The binder covered a surface of the UPF0235 protein E3J72_14100, from a Planctomycetota bacterium, where strands met loops bearing arginine, proline and small residues. All structures were computed, and the effects on binding were estimated from them without experimental testing.

Target sequence: MLEIRDSGRGIIIPVRATPGARRNAVLGLHGGRLKISVCAAPEGGKANKAVAGVLAKALRVRRSQVKLVTGETNRNKTFRVTGLTRDEIEARLNSL

Starting binder, an 84-residue miniprotein: GEEEEEMEAFFRSLKRYYRKKVRKGKRQGMSFEQILEAYQIDVIDEFYNFPEEYGLTAREARGYRKLREELEALYESDEEEEED

The two are predicted to dock like this:
């Protein structure tokens, strides 16, 4: 089960990132985290930007609505998403 | 073909970046395992061990296995190269 939280300032989504992949994709769940692969190598924030982009696209929100909160140098990351409710996020991710 | 050339270019670019990190980590006294973890290169083992999870063809999975082997060989070599 994806362990998302309502922070009052947006919804916190835990992510497990997999950089250096052949494809950018949402891959399902891994240990309560949304698993996201990206082609970008883990260099200079490129992978973080790509992960945020994949998440924004999957949720059909603007990139500006997705912000990295924790895990800048760790595969286990959290992102804050604004402009959607918890239920909307779950529905959109389940429709993938 | 064009897809094969694109795949080869992708792995060549990825290899260039990872070799740089292996050399850097070795200069700093890190073990190979420490380097893989510190620079998130350990993901390669997921790719060739669980290729279906990542939507990989067998050929792509072999590319990651080859890359993993080349990085380990680089770490074990006594050669030193200057970075560009």

A script made swaps in the binder, and each mutant was compared with the parent sequence, the best design up to that point.

## Mutant 1

Phe47Thr + Glu53Asp + Glu60Asp altered a ring lying against target Thr18, Gly20 and Ala21, and glutamates paired with target Lys35 and with Arg22 and Arg23, respectively. The mutant was predicted to impair binding severely and could not be placed reliably. Shorter side chains may have fallen short of their partners.

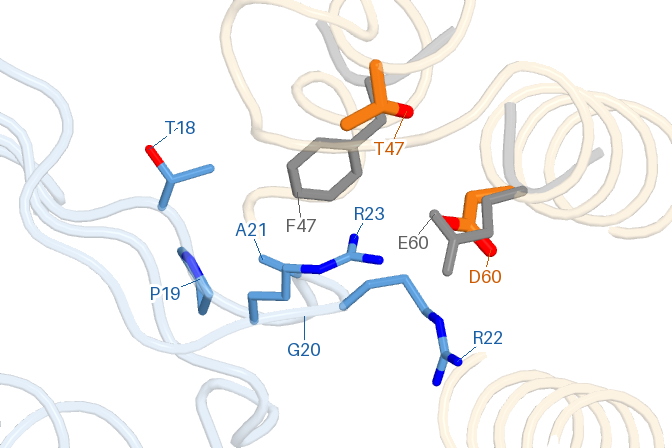
Glu60Asp + Phe47Thr, overlaid on the parent pose near target Thr18 to Arg23, with old side chains gray, new ones orange and target residues blue. Throughout, dashed lines are the polar contacts of just the one model drawn; the text goes by what most predictions agree on, which may be fewer bonds.

## Mutant 2

Leu14Arg + Asp42Gln + Phe47Tyr changed a contact with target Gly20, a marginal one with Arg75, and the ring over Thr18, Gly20 and Ala21. It came out far behind in the prediction, with an uncertain pose. Added charge or a hydroxyl perhaps suited the close packing around target Gly20 poorly.

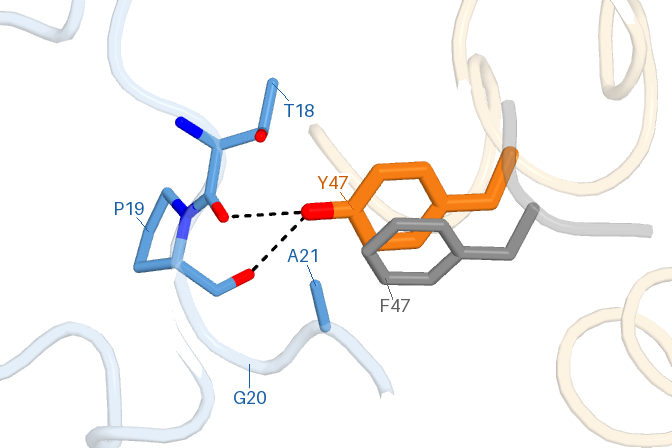
Phe47Tyr beside target Thr18, Pro19, Gly20 and Ala21.

## Mutant 3

In Phe10Leu + Leu14Phe + Tyr54His, the original residues met target Arg22, Gly20, and the Thr18, Leu27 and Lys35 patch, respectively. The set was predicted to be neutral. Binder Leu10 only grazed target Cys39 and His54 kept just Thr18, but Phe14 extended to Ala40 and Ala41. New salt bridges from binder Asp42 to target Arg16 and Arg75 may also have offset the losses.

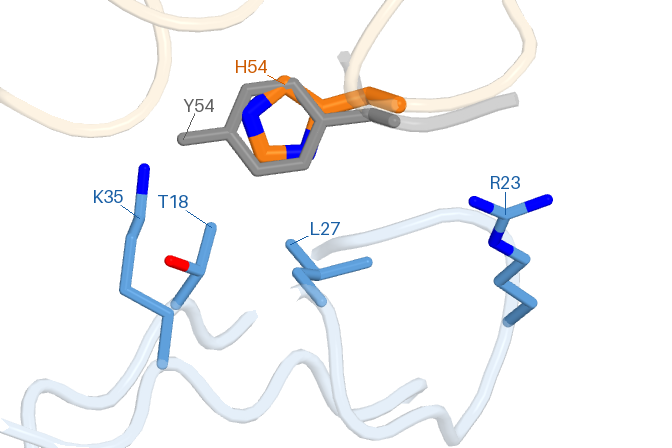
Tyr54His with target Thr18, Arg23, Leu27 and Lys35.

## Mutant 4

Phe10Gln + Leu14Ala + Tyr39His replaced residues touching target Arg22, Gly20 and, faintly, Pro42. The mutant underperformed badly in silico and found no dependable orientation. Stripping nonpolar bulk from adjacent turns of the binder's first helix was a plausible cause.

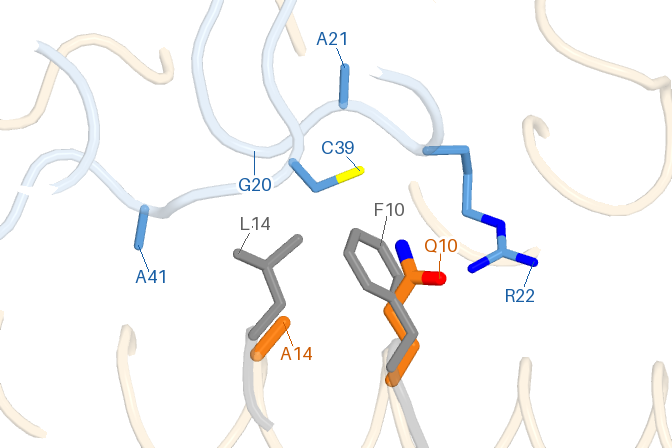
Phe10Gln + Leu14Ala, overlaid on the parent pose near target Gly20, Arg22 and Ala41.

## Mutant 5

Glu6Tyr + Gln40Ile + Tyr54Asp affected a salt bridge to target Arg22, packing against Pro19, Pro42 and Arg75, and a ring that covered Thr18 and Leu27 while hydrogen-bonding to Lys35. This was a much poorer predicted binder, with unresolved placement. Aspartate probably could not supply the ring's nonpolar surface.

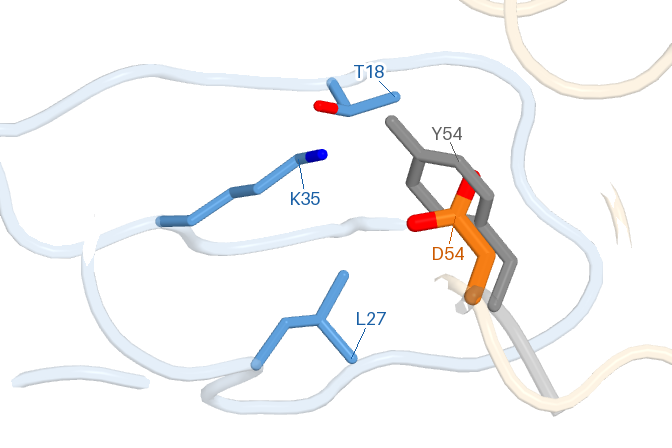
Tyr54Asp, overlaid on the parent pose near target Thr18, Leu27 and Lys35.

## Mutant 6

Tyr17Leu + Phe47Asn + Gly55Tyr changed the rings against target Ala41 to Glu43 and against Thr18, Gly20 and Ala21, plus a glycine whose backbone bonded to Arg23. The swaps were predicted to be strongly deleterious, leaving the docking uncertain. Polar asparagine may have been a poor cover for the small target residues.

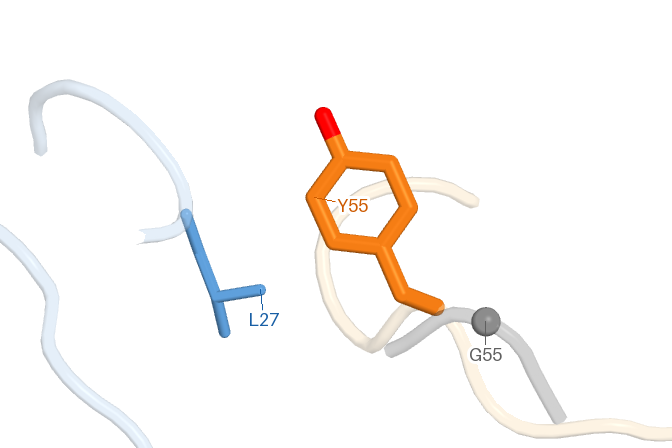
Gly55Tyr, overlaid on the parent pose near target Leu27.

## Mutant 7

Phe47Val + Tyr54Leu + Leu56Gln replaced both rings flanking target Thr18 and a leucine against Arg22. The mutant fell far behind in the prediction, without a trustworthy pose. Smaller aliphatic groups perhaps could not match the rings' broad faces.

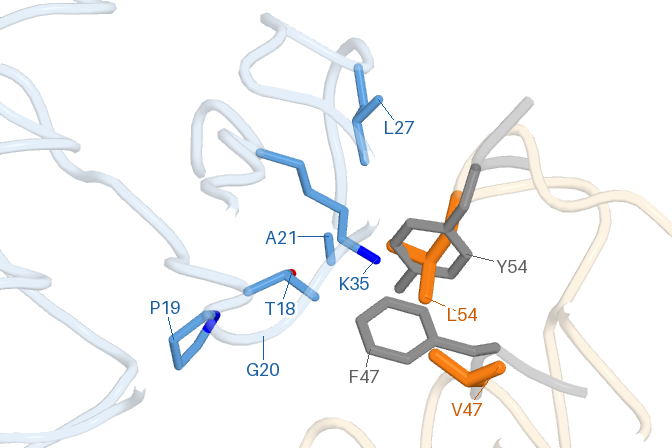
Tyr54Leu + Phe47Val with target Thr18, Gly20, Leu27 and Lys35.

## Mutant 8

Met7Trp + Phe10Gly + Tyr39Gly altered residues resting on target Arg22 and one brushing Pro42. It was predicted to impair binding greatly. Binder Trp7 still met Arg22, but Gly10 had no lasting contact, and the bonds from binder Glu6 and Tyr64 to Arg22 and from Glu60 to Arg23 disappeared. The glycines may have loosened their helices.

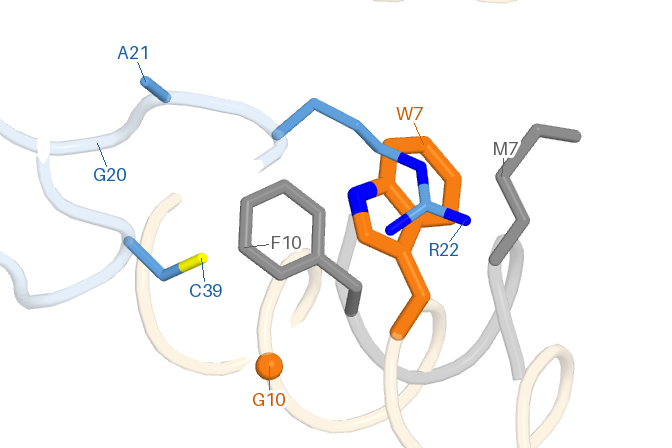
Phe10Gly + Met7Trp near target Gly20, Ala21, Arg22 and Cys39.

## Mutant 9

Phe10Trp + Asp42Asn + Tyr54His changed the ring on target Arg22, an acid near Arg75 and the tyrosine bonded to Lys35. The mutant was a far poorer predicted binder and could not be docked convincingly. Histidine had been tolerated in mutant 3, so the other swaps or the combination were more likely responsible.

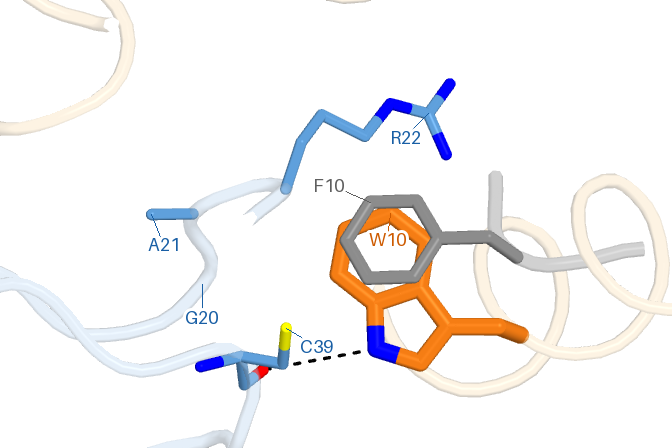
Phe10Trp near target Gly20, Ala21, Arg22 and Cys39.

## Mutant 10

Tyr18Ile + Gln40Thr + Glu53Trp involved light contacts with target Pro19, Gly20 and Pro42, packing against Pro19, Pro42 and Arg75, and the salt bridge to Lys35. It underperformed heavily in silico, and its position was uncertain. Lost charge pairing and threonine's shorter reach could both have contributed.

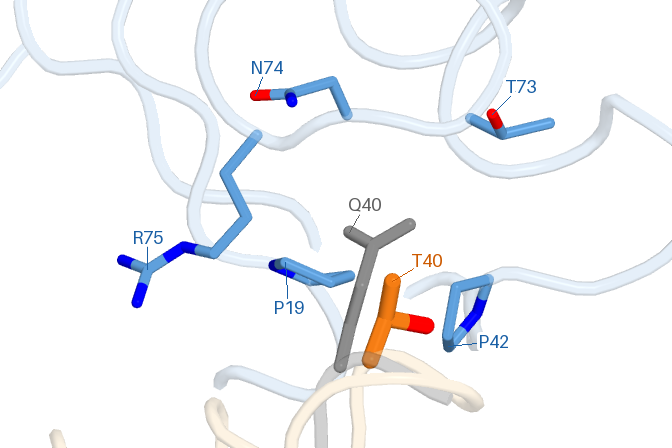
Gln40Thr, overlaid on the parent pose near target Pro19, Pro42 and Arg75.

## Mutant 11

Glu6Gln + Phe10Asn + Gly55Met replaced partners of target Arg22 and the glycine bonded to Arg23. The mutant came out level in the prediction. Binder Gln6 and Asn10 made no persistent contact, while Met55 kept the backbone bond and reached target Leu27, possibly compensating.

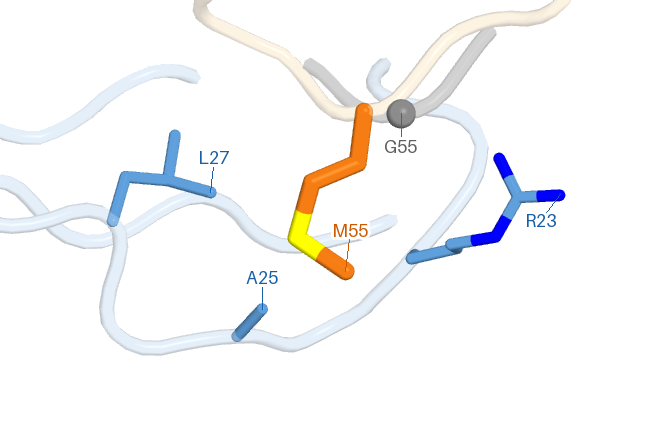
Gly55Met with target Arg23, Ala25 and Leu27.

## Mutant 12

Glu46Arg + Leu56Ile + Tyr64Met altered the salt bridge to target Arg75, a contact with Arg22, and a tyrosine bonded to the backbone of Gly20 and Arg22. These swaps were predicted to be highly deleterious, and no reliable complex emerged. Arginine may have repelled Arg75, and methionine lacked the bonding hydroxyl.

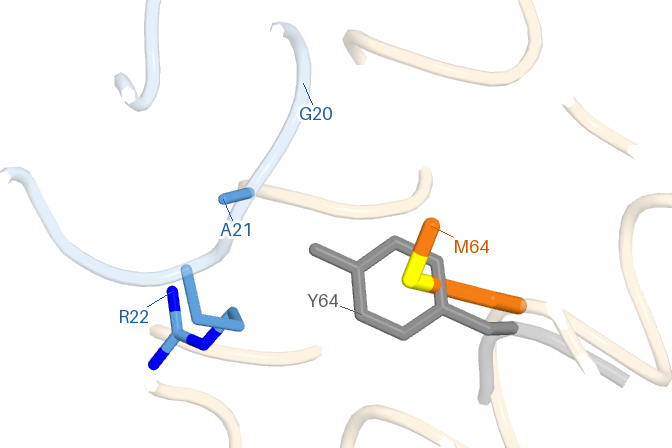
Tyr64Met, overlaid on the parent pose near target Gly20, Ala21 and Arg22.

## Mutant 13

Of the residues replaced in Glu4Asp + Val43Thr + Leu74Phe, only the valine steadily touched the target, at Thr18, Pro19 and Arg75. The mutant was predicted to improve binding and became the parent sequence.

Binder Thr43 stayed against Thr18 and Arg75 and hydrogen-bonded to the Pro19 backbone, while Asp4 and Phe74 made no steady contact. Nearby, binder Gln40 reached target Asn74, Ile41 met Pro42, and Asp42 paired with Arg75. Threonine offered valine's shape with an added hydroxyl, a likely advantage, although it was not tested alone.

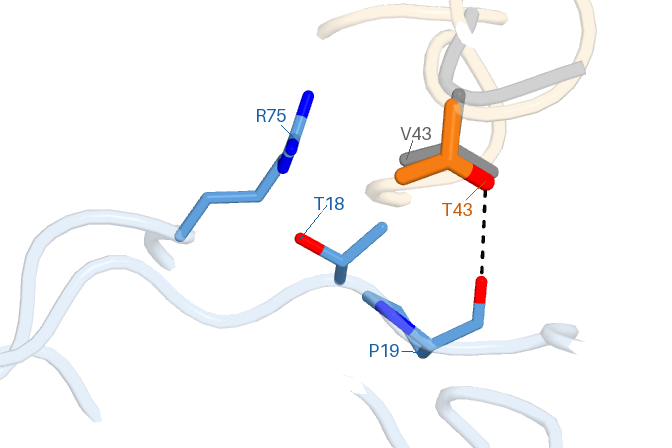
Val43Thr with target Thr18, Pro19 and Arg75.

## Mutant 14

Tyr17Phe + Leu56Pro + Glu60Val changed the tyrosine bonded to the backbone of target Pro42, the leucine on Arg22 and the glutamate bridging Arg22 and Arg23. It came out far behind the new parent sequence in the prediction, with doubtful placement. Proline may have distorted the binder loop, while valine removed a complementary charge.

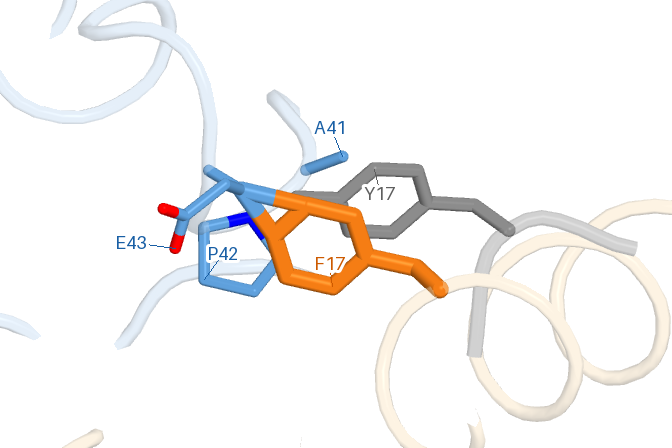
Tyr17Phe with target Ala41, Pro42 and Glu43.

## Mutant 15

Tyr39Val + Glu46Gln + Glu53Asp affected a slight contact with target Pro42 and salt bridges to Arg75 and Lys35. The mutant was a much poorer predicted binder, lacking a credible pose. Even these conservative glutamate swaps may have cost necessary charge or reach.

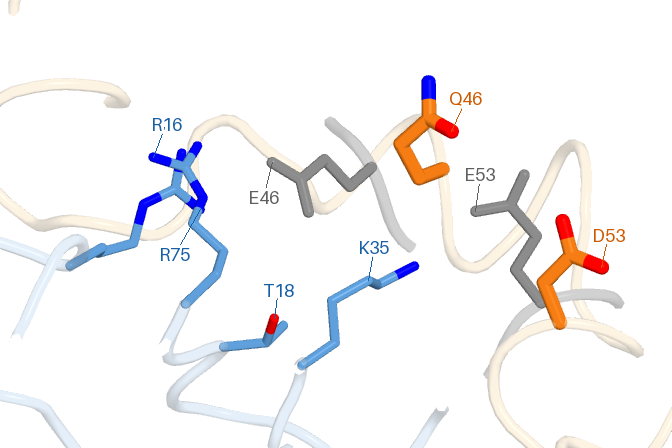
Glu46Gln + Glu53Asp with target Arg16, Thr18, Lys35 and Arg75.

## Mutant 16

Phe10Leu + Tyr17His + Gln40Ser replaced residues against target Arg22, against Ala41 to Glu43, and against Pro42, Asn74 and Arg75. It underperformed sharply in silico, with no settled orientation. Leucine had been tolerated in mutant 3, whereas serine was perhaps too short to span the target loops.

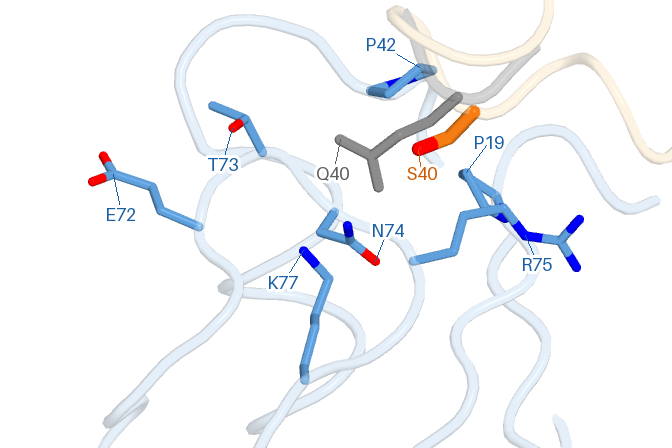
Gln40Ser, overlaid on the parent pose near target Pro42, Asn74, Arg75 and Lys77.

## Mutant 17

Tyr17Ala + Lys20Arg + Lys21Leu replaced the tyrosine that lay along target Ala41 to Glu43 and bonded to Pro42, and lysines with no lasting target contact. The set was predicted to be beneficial and was carried forward.

Binder Arg20 formed a salt bridge with target Glu43, while Ala17 and Leu21 touched that loop only lightly. Binder Tyr18 gained contact with Ala41 and Gln40 bonded to Lys77, although the Glu6 and Glu60 salt bridges to target Arg22 and Arg23, respectively, were lost. Removing the ring may have let the arginine approach Glu43, but no swap was isolated.

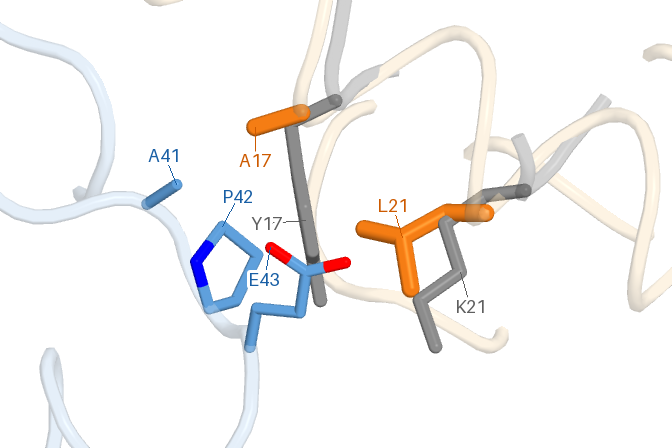
Tyr17Ala + Lys21Leu with target Ala41, Pro42 and Glu43.

## Mutant 18

Arg20Glu + Leu56Arg + Tyr64His altered the salt bridge to target Glu43 and residues against Arg22, of which the tyrosine also bonded to Gly20. It was predicted to impair binding severely and could not be positioned with confidence. Like charges would probably have faced both Glu43 and Arg22.

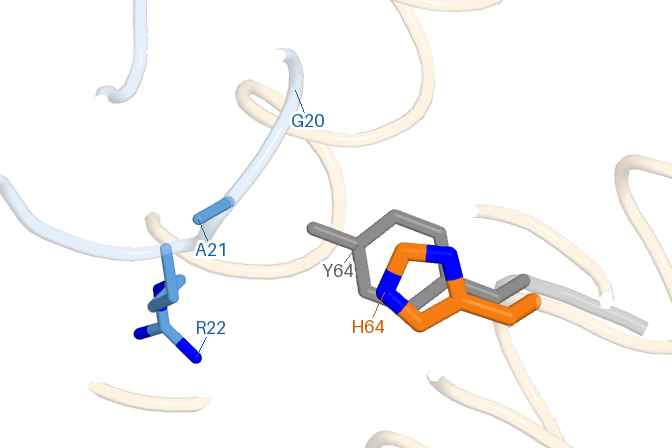
Tyr64His with target Gly20, Ala21 and Arg22.

## Mutant 19

Phe10Tyr + Thr43Ile + Leu56Arg changed contacts with target Ala21 and Arg22 and the hydrogen bond to Pro19. The mutant came out far behind in the prediction, its pose unreliable. Isoleucine lacked the hydroxyl, and arginine again risked repelling Arg22.

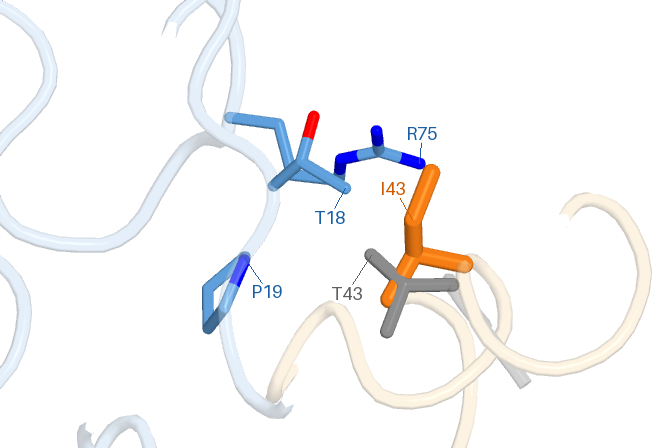
Thr43Ile, overlaid on the parent pose near target Thr18, Pro19 and Arg75.

## The final design and the target's preferences

Mutant 17 was the best design overall, carrying Glu4Asp + Tyr17Ala + Lys20Arg + Lys21Leu + Val43Thr + Leu74Phe. It was a far better predicted binder than the start, with a confidently modelled interface.

Final sequence: GEEDEEMEAFFRSLKRAYRRLVRKGKRQGMSFEQILEAYQIDTIDEFYNFPEEYGLTAREARGYRKLREELEAFYESDEEEEED

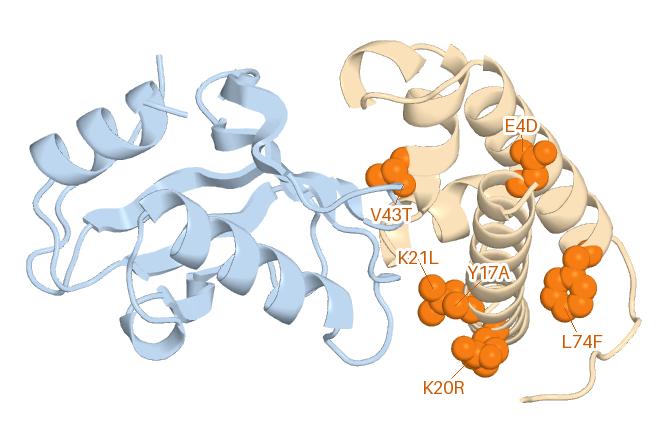
The final complex, with the target pale blue, the binder pale orange and side chains differing from the start as orange spheres.

Because swaps came in groups, preferences at single positions remained inferences. The predictions favored covering target Thr18 to Arg22 with binder Phe47, Leu56 and a bulky nonpolar residue at 14, while binder Thr43 and Tyr64 hydrogen-bonded to that stretch's backbone. They favored acids facing the target's basic residues: binder Asp42 and Glu46 at Arg75, Glu53 at Lys35 and Glu60 at Arg22. At the edges, binder Arg20 complemented target Glu43, Gln40 reached Pro42 and Lys77, and Tyr54 covered Leu27.

Binder positions 6, 10, 17, 54 and 55 accepted change in some combinations. The predictions argued against replacing binder Phe47, Leu56 or Tyr64, shortening Gln40 or the salt-bridging glutamates, introducing glycine into the helices, and setting like charges opposite target Arg22, Glu43 or Arg75.